Shaping a nanobody interface against a MORN repeat protein

The starting design was a 112-residue nanobody modelled against a MORN repeat variant from Bhargavaea. All structures and binding effects described here were computed, not measured.

Target sequence: MKMKSNELDLAYVLNNGENLENLEENWQDDLVLKPMEGSGGPTPFTGLAYELGEDGQTVLYYGTYEDGLPHGISVFIHPNGQIKNKATIFHGTGHGWSRQWNQQGRLVFLGEYIHGVSVRFREWDEAGNLKDEKTGPSETERAIIEQRMLAAKKNWPDEADGLSYDFLESKGWPAK

Starting nanobody: EVQLVESGGGLVQAGGSLRLSCVASGIMFGLHSMAWYRQPPGNERDWVATIKGIRTKYADSVKGRFTVSRDNAKNTLYLQMNSLEPEDTATYYCWDGFQNIWGQGTLVTVSS

A model of the two together, with the target as the first chain:
Amino acid sequence: MKMKSNELDLAYVLNNGENLENLEENWQDDLVLKPMEGSGGPTPFTGLAYELGEDGQTVLYYGTYEDGLPHGISVFIHPNGQIKNKATIFHGTGHGWSRQWNQQGRLVFLGEYIHGVSVRFREWDEAGNLKDEKTGPSETERAIIEQRMLAAKKNWPDEADGLSYDFLESKGWPAK
Amino acid sequence: EVQLVESGGGLVQAGGSLRLSCVASGIMFGLHSMAWYRQPPGNERDWVATIKGIRTKYADSVKGRFTVSRDNAKNTLYLQMNSLEPEDTATYYCWDGFQNIWGQGTLVTVSS
């Protein structure tokens, strides 16, 4: 299997990641935790994790985590093995590009998120026709982005908003 | 403000089906837990179903009849409700567990 941008080889995932089934989760705050070892309580998970389908063999999701939250890459996979969705995550929220493909491998969604806020996207129907488009955030959305950017700079000053995004269609809306 | 908007509620006969939708305005949620809750008339809000990643959990009272799913590209959470009973009558709310925000609710009335 060939690795693409923001994708990992599934053999690598299985050999180096943790099965989410073996980790603890706090459903109330979305933290993924390493099980307790010894007398300490469970601790936030950092690393690569994956989920298997009902057959116990097919990888349907993998992603990276830091301090119990998704951070880095997030990839969902259709049962037929085609990539379903991939995105980049910054400490629990989408930050960067997000893509979705149907089961035939056709791109049906391409969007950009900044601290979890959708700032632009294109969506196509199953026939490949452009169905919807958003070209920029609203004034309210810009205010939320600014508020979250300030919080991110406070919490992660060396990592905050290192991602760039393309405002112009001519700068390459990637088809794939 | 970023918000969740439910739709799809209405009046349905017992044994019928409805599909609820929850659209997240300006929020990406593909990895966060999202949930459906319901509040029967005159009662407290009860948990119905949660989705996180590919995993789902259901309250015992709806297991086998309701299915939660989502479309990450459209920022939409769904609740497919089948074999509806009068006891399912409630206002149904969508909840984003990471951002701790709620939708406005959509009323489902199941007549006998």

Residues are numbered sequentially along each chain, not by an antibody scheme. In the binder's CDR1 loop, Gly26 and Met28 made backbone hydrogen bonds with target Ser118 and Gly116. CDR2 lay against target Trp27 and the acidic Glu25, Asp30 and Glu51. In CDR3, Phe98 rested on target Leu69, Gly92 and Thr93. Each variant was made from, and compared with, the best design so far, called the parent sequence.

1. H32Y+G53R replaced His32 in CDR1, which hydrogen-bonded to the backbone of target Gly92, and Gly53 in CDR2, which grazed target Glu51 and Phe76. The pair was predicted to stabilize the complex greatly and was carried forward. Tyr32 met target Asp30, while Arg53 lay against target Leu20, Tyr61 and Phe76 and formed salt bridges with Glu25 and Glu51. Arginine's long stem and charged tip probably suited this partly hydrophobic, partly acidic site.

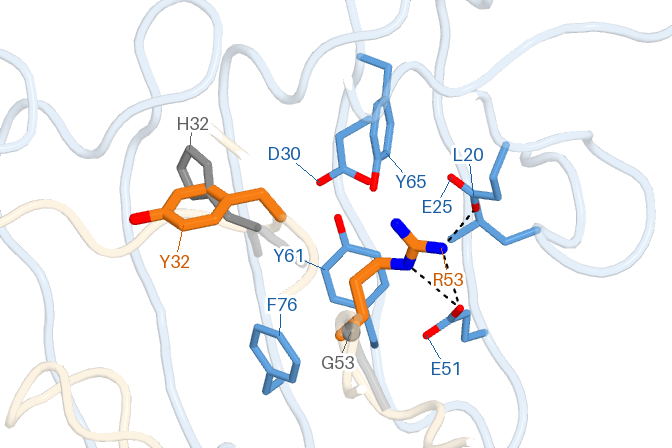
H32Y+G53R, with old side chains in gray, new ones in orange and target residues, including Glu25, Asp30, Glu51 and Phe76, in blue. Each close-up shows one of several predicted models, with close polar atoms joined by dashes; the text counts only contacts that most of the models share.

2. L31T+I54F changed binder Leu31, which touched target Tyr61, Pro70 and Phe76, and binder Ile54, which touched target Glu51, Leu60 and Phe76. The variant was predicted to be damaging and was dropped. Thr31 missed target Pro70. Phe54 reached target Leu52 and Tyr61 but lost Phe76 and a backbone hydrogen bond to Glu51, suggesting a poorer fit.

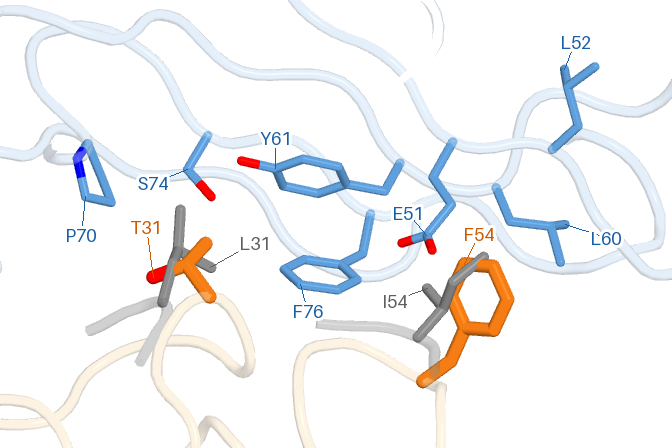
L31T+I54F beside target Glu51, Leu60, Tyr61 and Phe76.

3. G30N+G97R replaced Gly30 in CDR1, which had no lasting target contact, and Gly97 in CDR3, which just reached target Asp30. Predicted to be advantageous, this variant became the parent sequence. The binder shifted, and its Arg97 formed salt bridges with target Asp29 and Asp30 and a hydrogen bond to the Gln28 backbone. Binder Asn30 found no steady partner, so charge pairing was the likelier explanation, although the replacements were not tested separately.

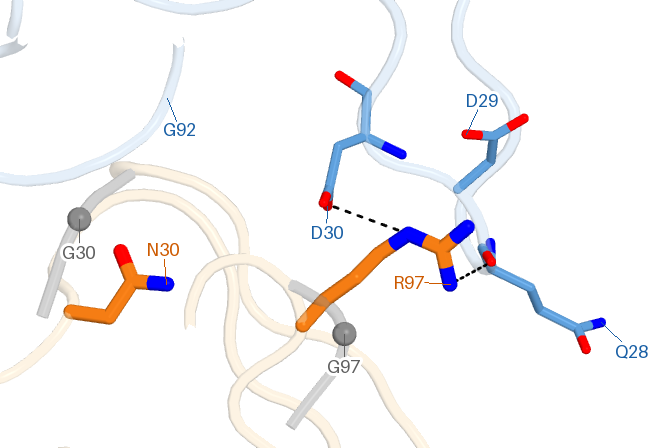
G30N+G97R with target Gln28, Asp29, Asp30 and Gly92.

4. R55L+R97G removed binder Arg55, which touched target Trp27 and paired with Glu51, and took Arg97 away from the target's aspartates. This was predicted to destabilize the complex, so both arginines stayed. In a shifted pose, Leu55 touched target Glu21 and Glu51, while Gly97 held no consistent contact. Losing positive charge beside an acidic surface was a plausible cause.

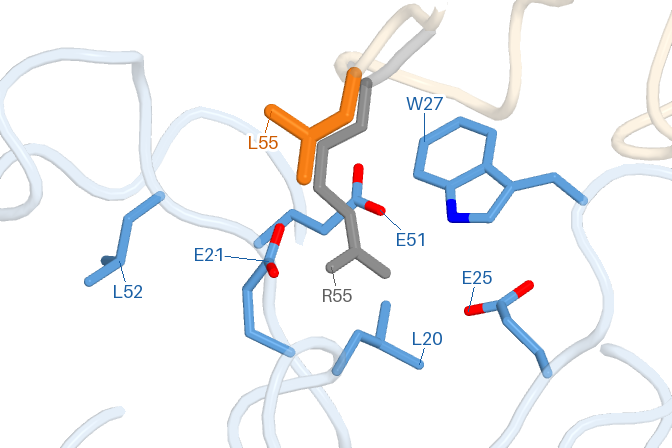
R55L near target Glu21, Trp27 and Glu51.

5. Y32F+T50L removed two binder hydroxyl groups. Tyr32 by now sat against target Phe76 and Ile89 and hydrogen-bonded to Ser74, while Thr50 touched target Trp27 and bonded to its backbone. The replacements were predicted to be tolerated, with no clear gain, and were not adopted. Both hydrogen bonds disappeared, but Phe32 contacted target Tyr61, Pro70, Ser74 and Ile89, and Leu50 stayed on target Trp27. This packing, or new framework hydrogen bonds to target Asn85 and Gln100, may have compensated.

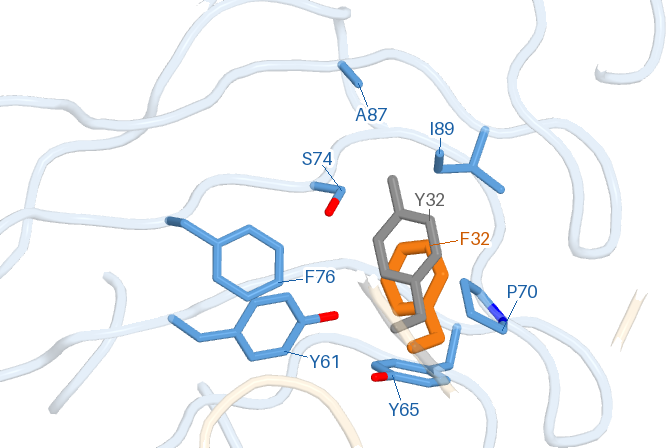
Y32F among target Tyr61, Pro70, Ser74 and Ile89.

6. I27V+F98I trimmed binder Ile27, which skimmed the target around Gly116, and Phe98, which lay on target Asp30, Leu69, Pro70 and Gly92. The changes were predicted to stabilize the complex, and both were kept. Val27 settled on target Gly116, Ile98 retained all those partners of Phe98 except Pro70, and binder Gln99 gained contact with target Thr93. The smaller side chains may have let the loops seat more closely.

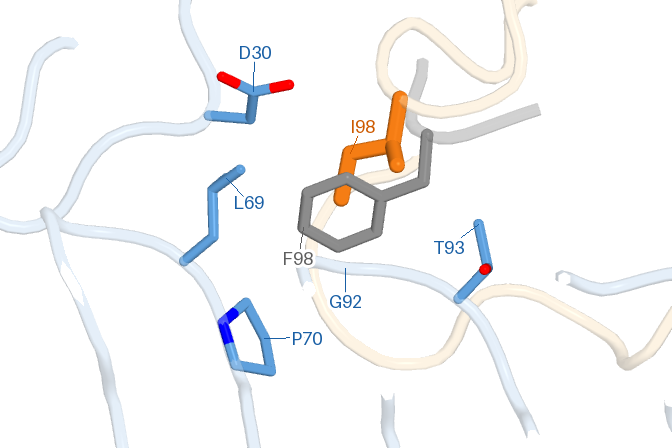
F98I beside target Asp30, Leu69, Gly92 and Thr93.

7. G26H+Q99L altered binder Gly26, whose backbone bonded to target Ser118, and Gln99, which touched target Thr93 and hydrogen-bonded to Arg148. The variant was predicted to be severely damaging and was discarded. The binder moved, placing His26 on target Phe121 and Glu123 and Leu99 on target Tyr113. Added bulk in CDR1 and the lost polar contact in CDR3 could each have contributed.

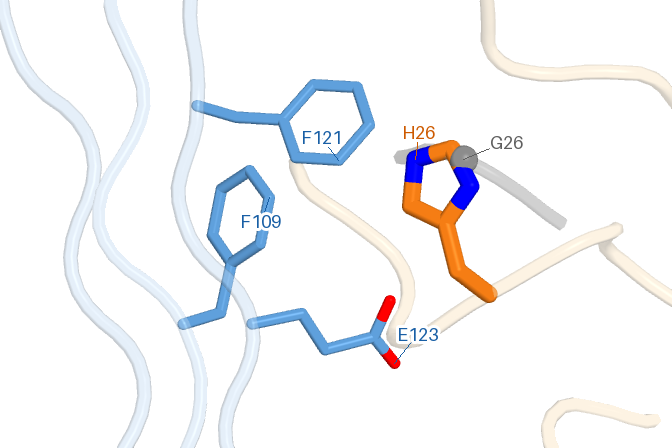
G26H near target Phe109, Phe121 and Glu123, with the old binder laid onto the new pose.

8. V27S+R53L replaced binder Val27, on target Gly116, and Arg53, which bridged target Glu25 and Glu51. The complex was predicted to be destabilized, and the parent sequence stood. The pose changed, taking Ser27 to target Gln100 and Phe109. Leu53 touched target Glu51, Leu60 and Phe76 but could form no salt bridges. Both the lost charge and the displaced CDR1 may have mattered.

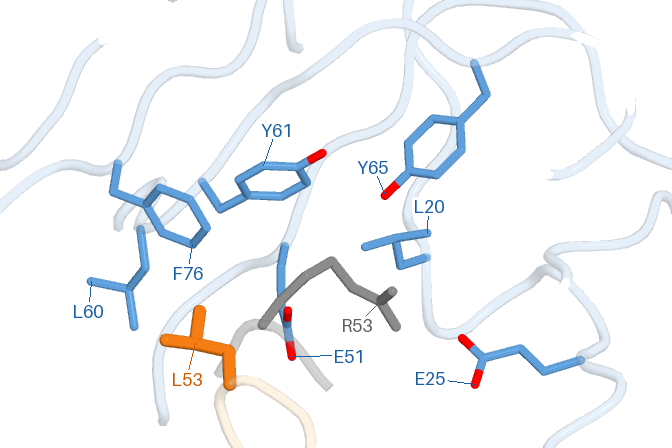
R53L among target Glu25, Glu51, Leu60 and Phe76.

9. Y32F+T56S changed binder Tyr32, hydrogen-bonded to target Ser74 amid hydrophobic neighbours, and Thr56, which brushed target Trp27. The predicted effect was neutral, leaving the parent sequence in place. Phe32 kept target Tyr61, Pro70, Ser74 and Ile89 as neighbours, and Ser56 remained peripheral. Together with variant 5, this suggested that the tyrosine hydroxyl was dispensable.

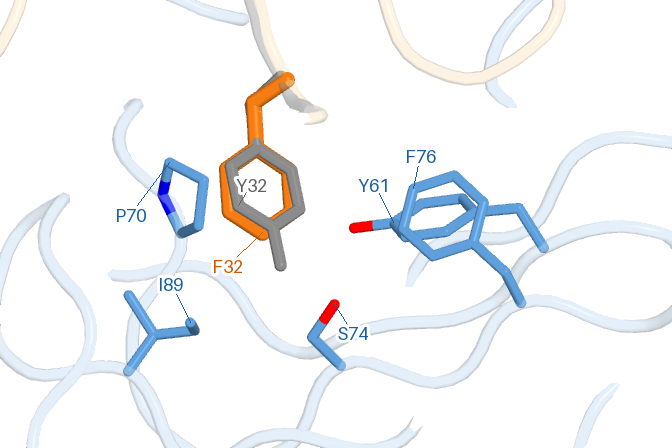
Y32F with target Tyr61, Pro70, Ser74, Phe76 and Ile89.

10. M28Q+I98E replaced binder Met28, which rested on target Gly94 and Tyr113, and Ile98, which touched target Asp30, Leu69 and Gly92. A large destabilization was predicted, and neither replacement was kept. Gln28 hydrogen-bonded to target Ser98 but lost the backbone bond to Gly116, while Glu98 bonded to target Thr93 and Gly94. The new bonds probably did not repay the lost hydrophobic packing and the cost of stripping water from polar groups.

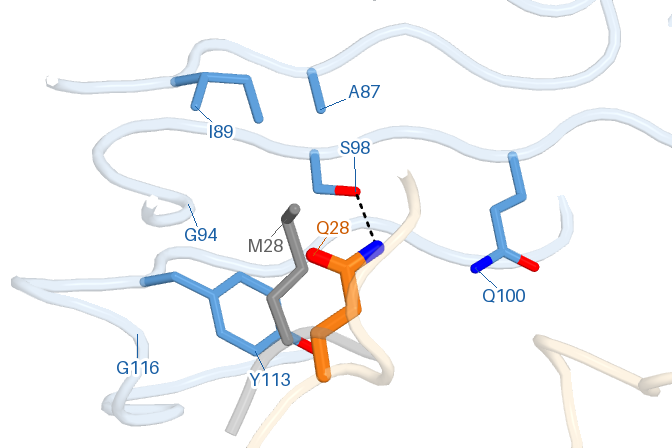
M28Q beside target Gly94, Ser98, Tyr113 and Gly116.

11. M28Y+R53P changed binder Met28, on target Gly94 and Tyr113, along with Arg53, the partner of target Glu25 and Glu51. This combination was predicted to be highly damaging and was set aside. Tyr28 preserved methionine's contacts and added target Ile89, whereas Pro53 kept only target Tyr61 and Phe76. The contacts pointed toward the lost arginine, though tyrosine's own effect remained unknown.

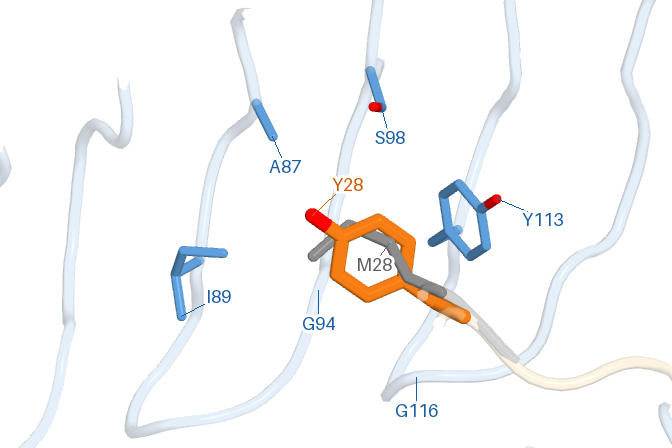
M28Y near target Ile89, Gly94, Tyr113 and Gly116.

12. G26H+R55Y replaced binder Gly26, backbone-bonded to target Ser118, and Arg55, which now touched target Trp27 and bonded to the Leu52 backbone. The pair was predicted to destabilize the complex and was not retained. His26 only grazed target Phe121, and Tyr55 lay on target Trp27 and Glu51. As in variant 7, the binder shifted and the Ser118 bond vanished, suggesting that histidine fitted poorly in glycine's place.

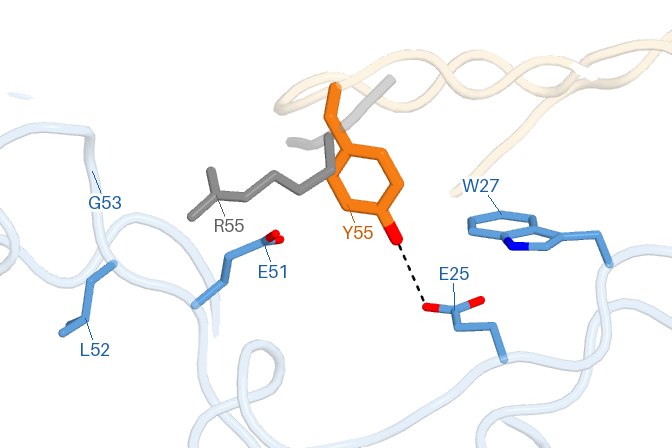
R55Y beside target Trp27, Glu51 and Leu52.

13. S33M+I98V enlarged binder Ser33, lightly in contact with target Asp29 and Asp30, and shortened Ile98, on target Asp30, Leu69 and Gly92. Predicted to be damaging, the variant left the parent sequence unchanged. Met33 lay along target Gln28, Asp29 and Asp30, but Val98 touched only target Thr93, and binder Tyr32 lost its hold on target Tyr61. Either change could have unsettled the neighbouring packing.

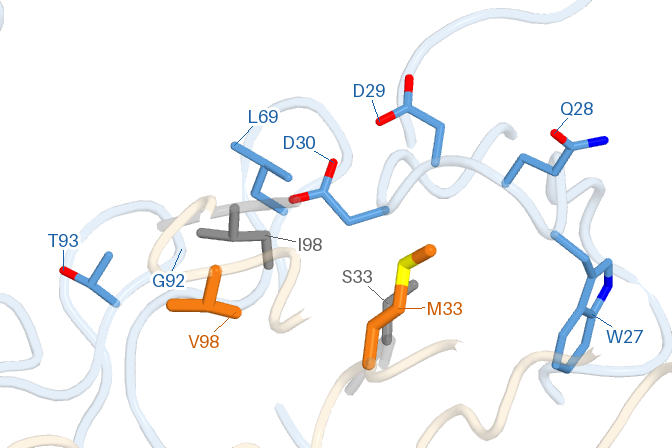
S33M+I98V with target Gln28, Asp29, Asp30, Leu69 and Thr93.

14. Y32E+T50G removed the binder's Tyr32 ring from target Tyr61, Pro70, Phe76 and Ile89, and its Thr50 side chain from target Trp27. The variant was predicted to destabilize the complex greatly and was rejected. In an altered pose, Glu32 still bonded to target Ser74 but packed only against Ile89, and Gly50 scarcely reached target Trp27. A charge probably suited the hydrophobic patch poorly, though the loss of threonine may have added to the cost.

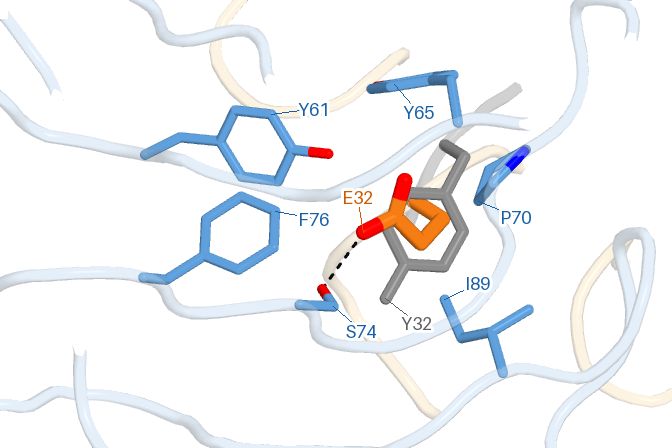
Y32E among target Tyr61, Ser74, Phe76 and Ile89.

15. V27I+R53I replaced binder Val27, on target Gly116, and Arg53, which spanned the target's glutamates and aromatic rings. The result was predicted to be very damaging, and the parent sequence was retained. Ile27 made only glancing contacts. Ile53 touched target Tyr61 and Phe76 without salt bridges, and binder Lys52 also lost its bridge to target Glu25. Hydrophobic contact alone seemed insufficient at position 53.

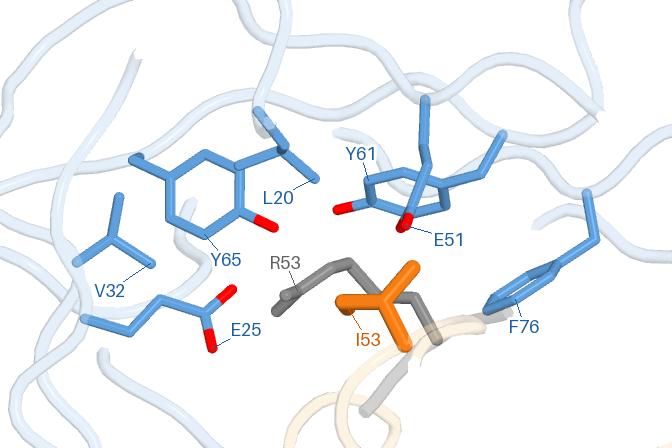
R53I near target Glu25, Glu51, Tyr61 and Phe76.

16. Y32F+R53G removed the binder's Tyr32 hydroxyl, bonded to target Ser74, and its Arg53 side chain, paired with target Glu25 and Glu51. Strong destabilization was predicted, and the variant was dropped. Phe32 sat as in variants 5 and 9, while Gly53 hardly reached target Glu51. Because Y32F had been tolerated in both, losing Arg53 was the likely cause. Binder Arg55 took over salt bridges to both glutamates without rescuing the design, suggesting that the placement and packing of Arg53 mattered alongside its charge.

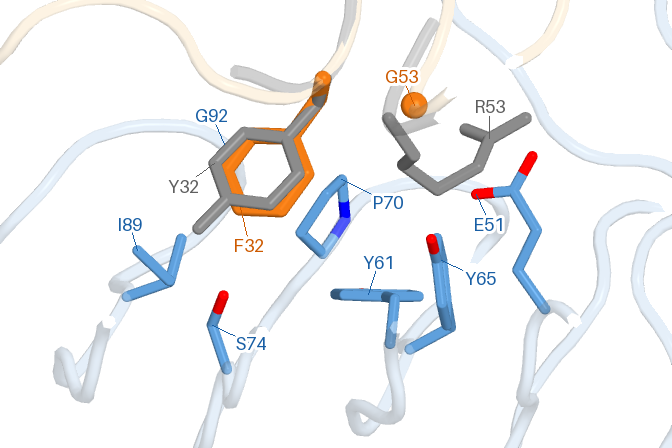
Y32F+R53G with target Glu51, Tyr61, Pro70, Ser74 and Ile89.

17. R53G+R97G returned two binder residues to glycine: Arg53, bridging target Glu25 and Glu51, and Arg97, now simply resting against target Asp29 and Asp30. This was predicted to be severely damaging and was not adopted. Both glycines made only faint contacts, and binder Tyr32 left target Ser74 and met Glu25 and Tyr65. The binder had probably lost much of its grip on the acidic surface.

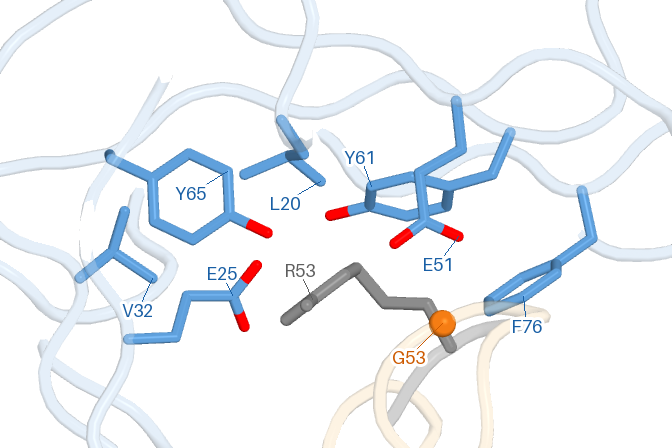
R53G beside target Leu20, Glu25, Glu51, Tyr61 and Phe76.

The best design was variant 6, carrying I27V+G30N+H32Y+G53R+G97R+F98I. It was predicted to form a far more stable complex than the starting design, and its interface was modelled with confidence.

Final nanobody: EVQLVESGGGLVQAGGSLRLSCVASGVMFNLYSMAWYRQPPGNERDWVATIKRIRTKYADSVKGRFTVSRDNAKNTLYLQMNSLEPEDTATYYCWDRIQNIWGQGTLVTVSS

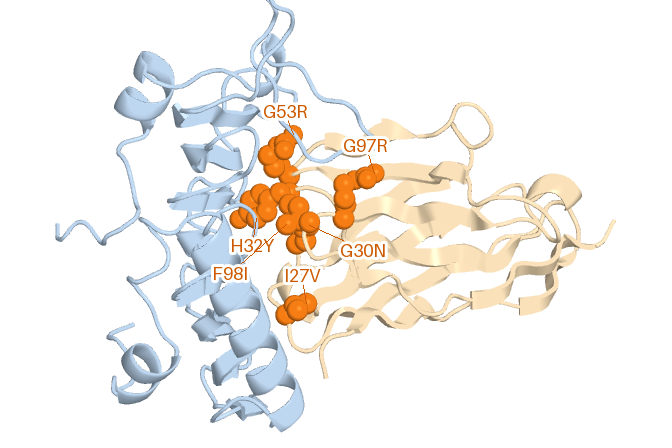
The whole final complex, with the target in pale blue, the binder in pale orange and side chains that differ from the start as orange spheres.

For this target, the predictions most clearly favored arginine at binder position 53, lying on target Leu20, Tyr61 and Phe76 while pairing with Glu25 and Glu51. Every variant that exchanged it for leucine, isoleucine, proline or glycine fared worse. They also favored an aromatic ring, tyrosine or phenylalanine, at binder position 32, against target Tyr61, Pro70 and Ile89.

Other preferences were less certain because replacements came in pairs. In the binder, the predictions leaned toward Arg97 beside the target's aspartates, Arg55 on target Trp27, and the moderately sized hydrophobic Val27 and Ile98, with Gly26 and Met28 keeping their backbone bonds to target Ser118 and Gly116. They argued against histidine at binder position 26, glutamate at 32 or 98, trading hydrophobic packing for extra hydrogen bonds, and removing positive charge from the face that met the target's acidic residues.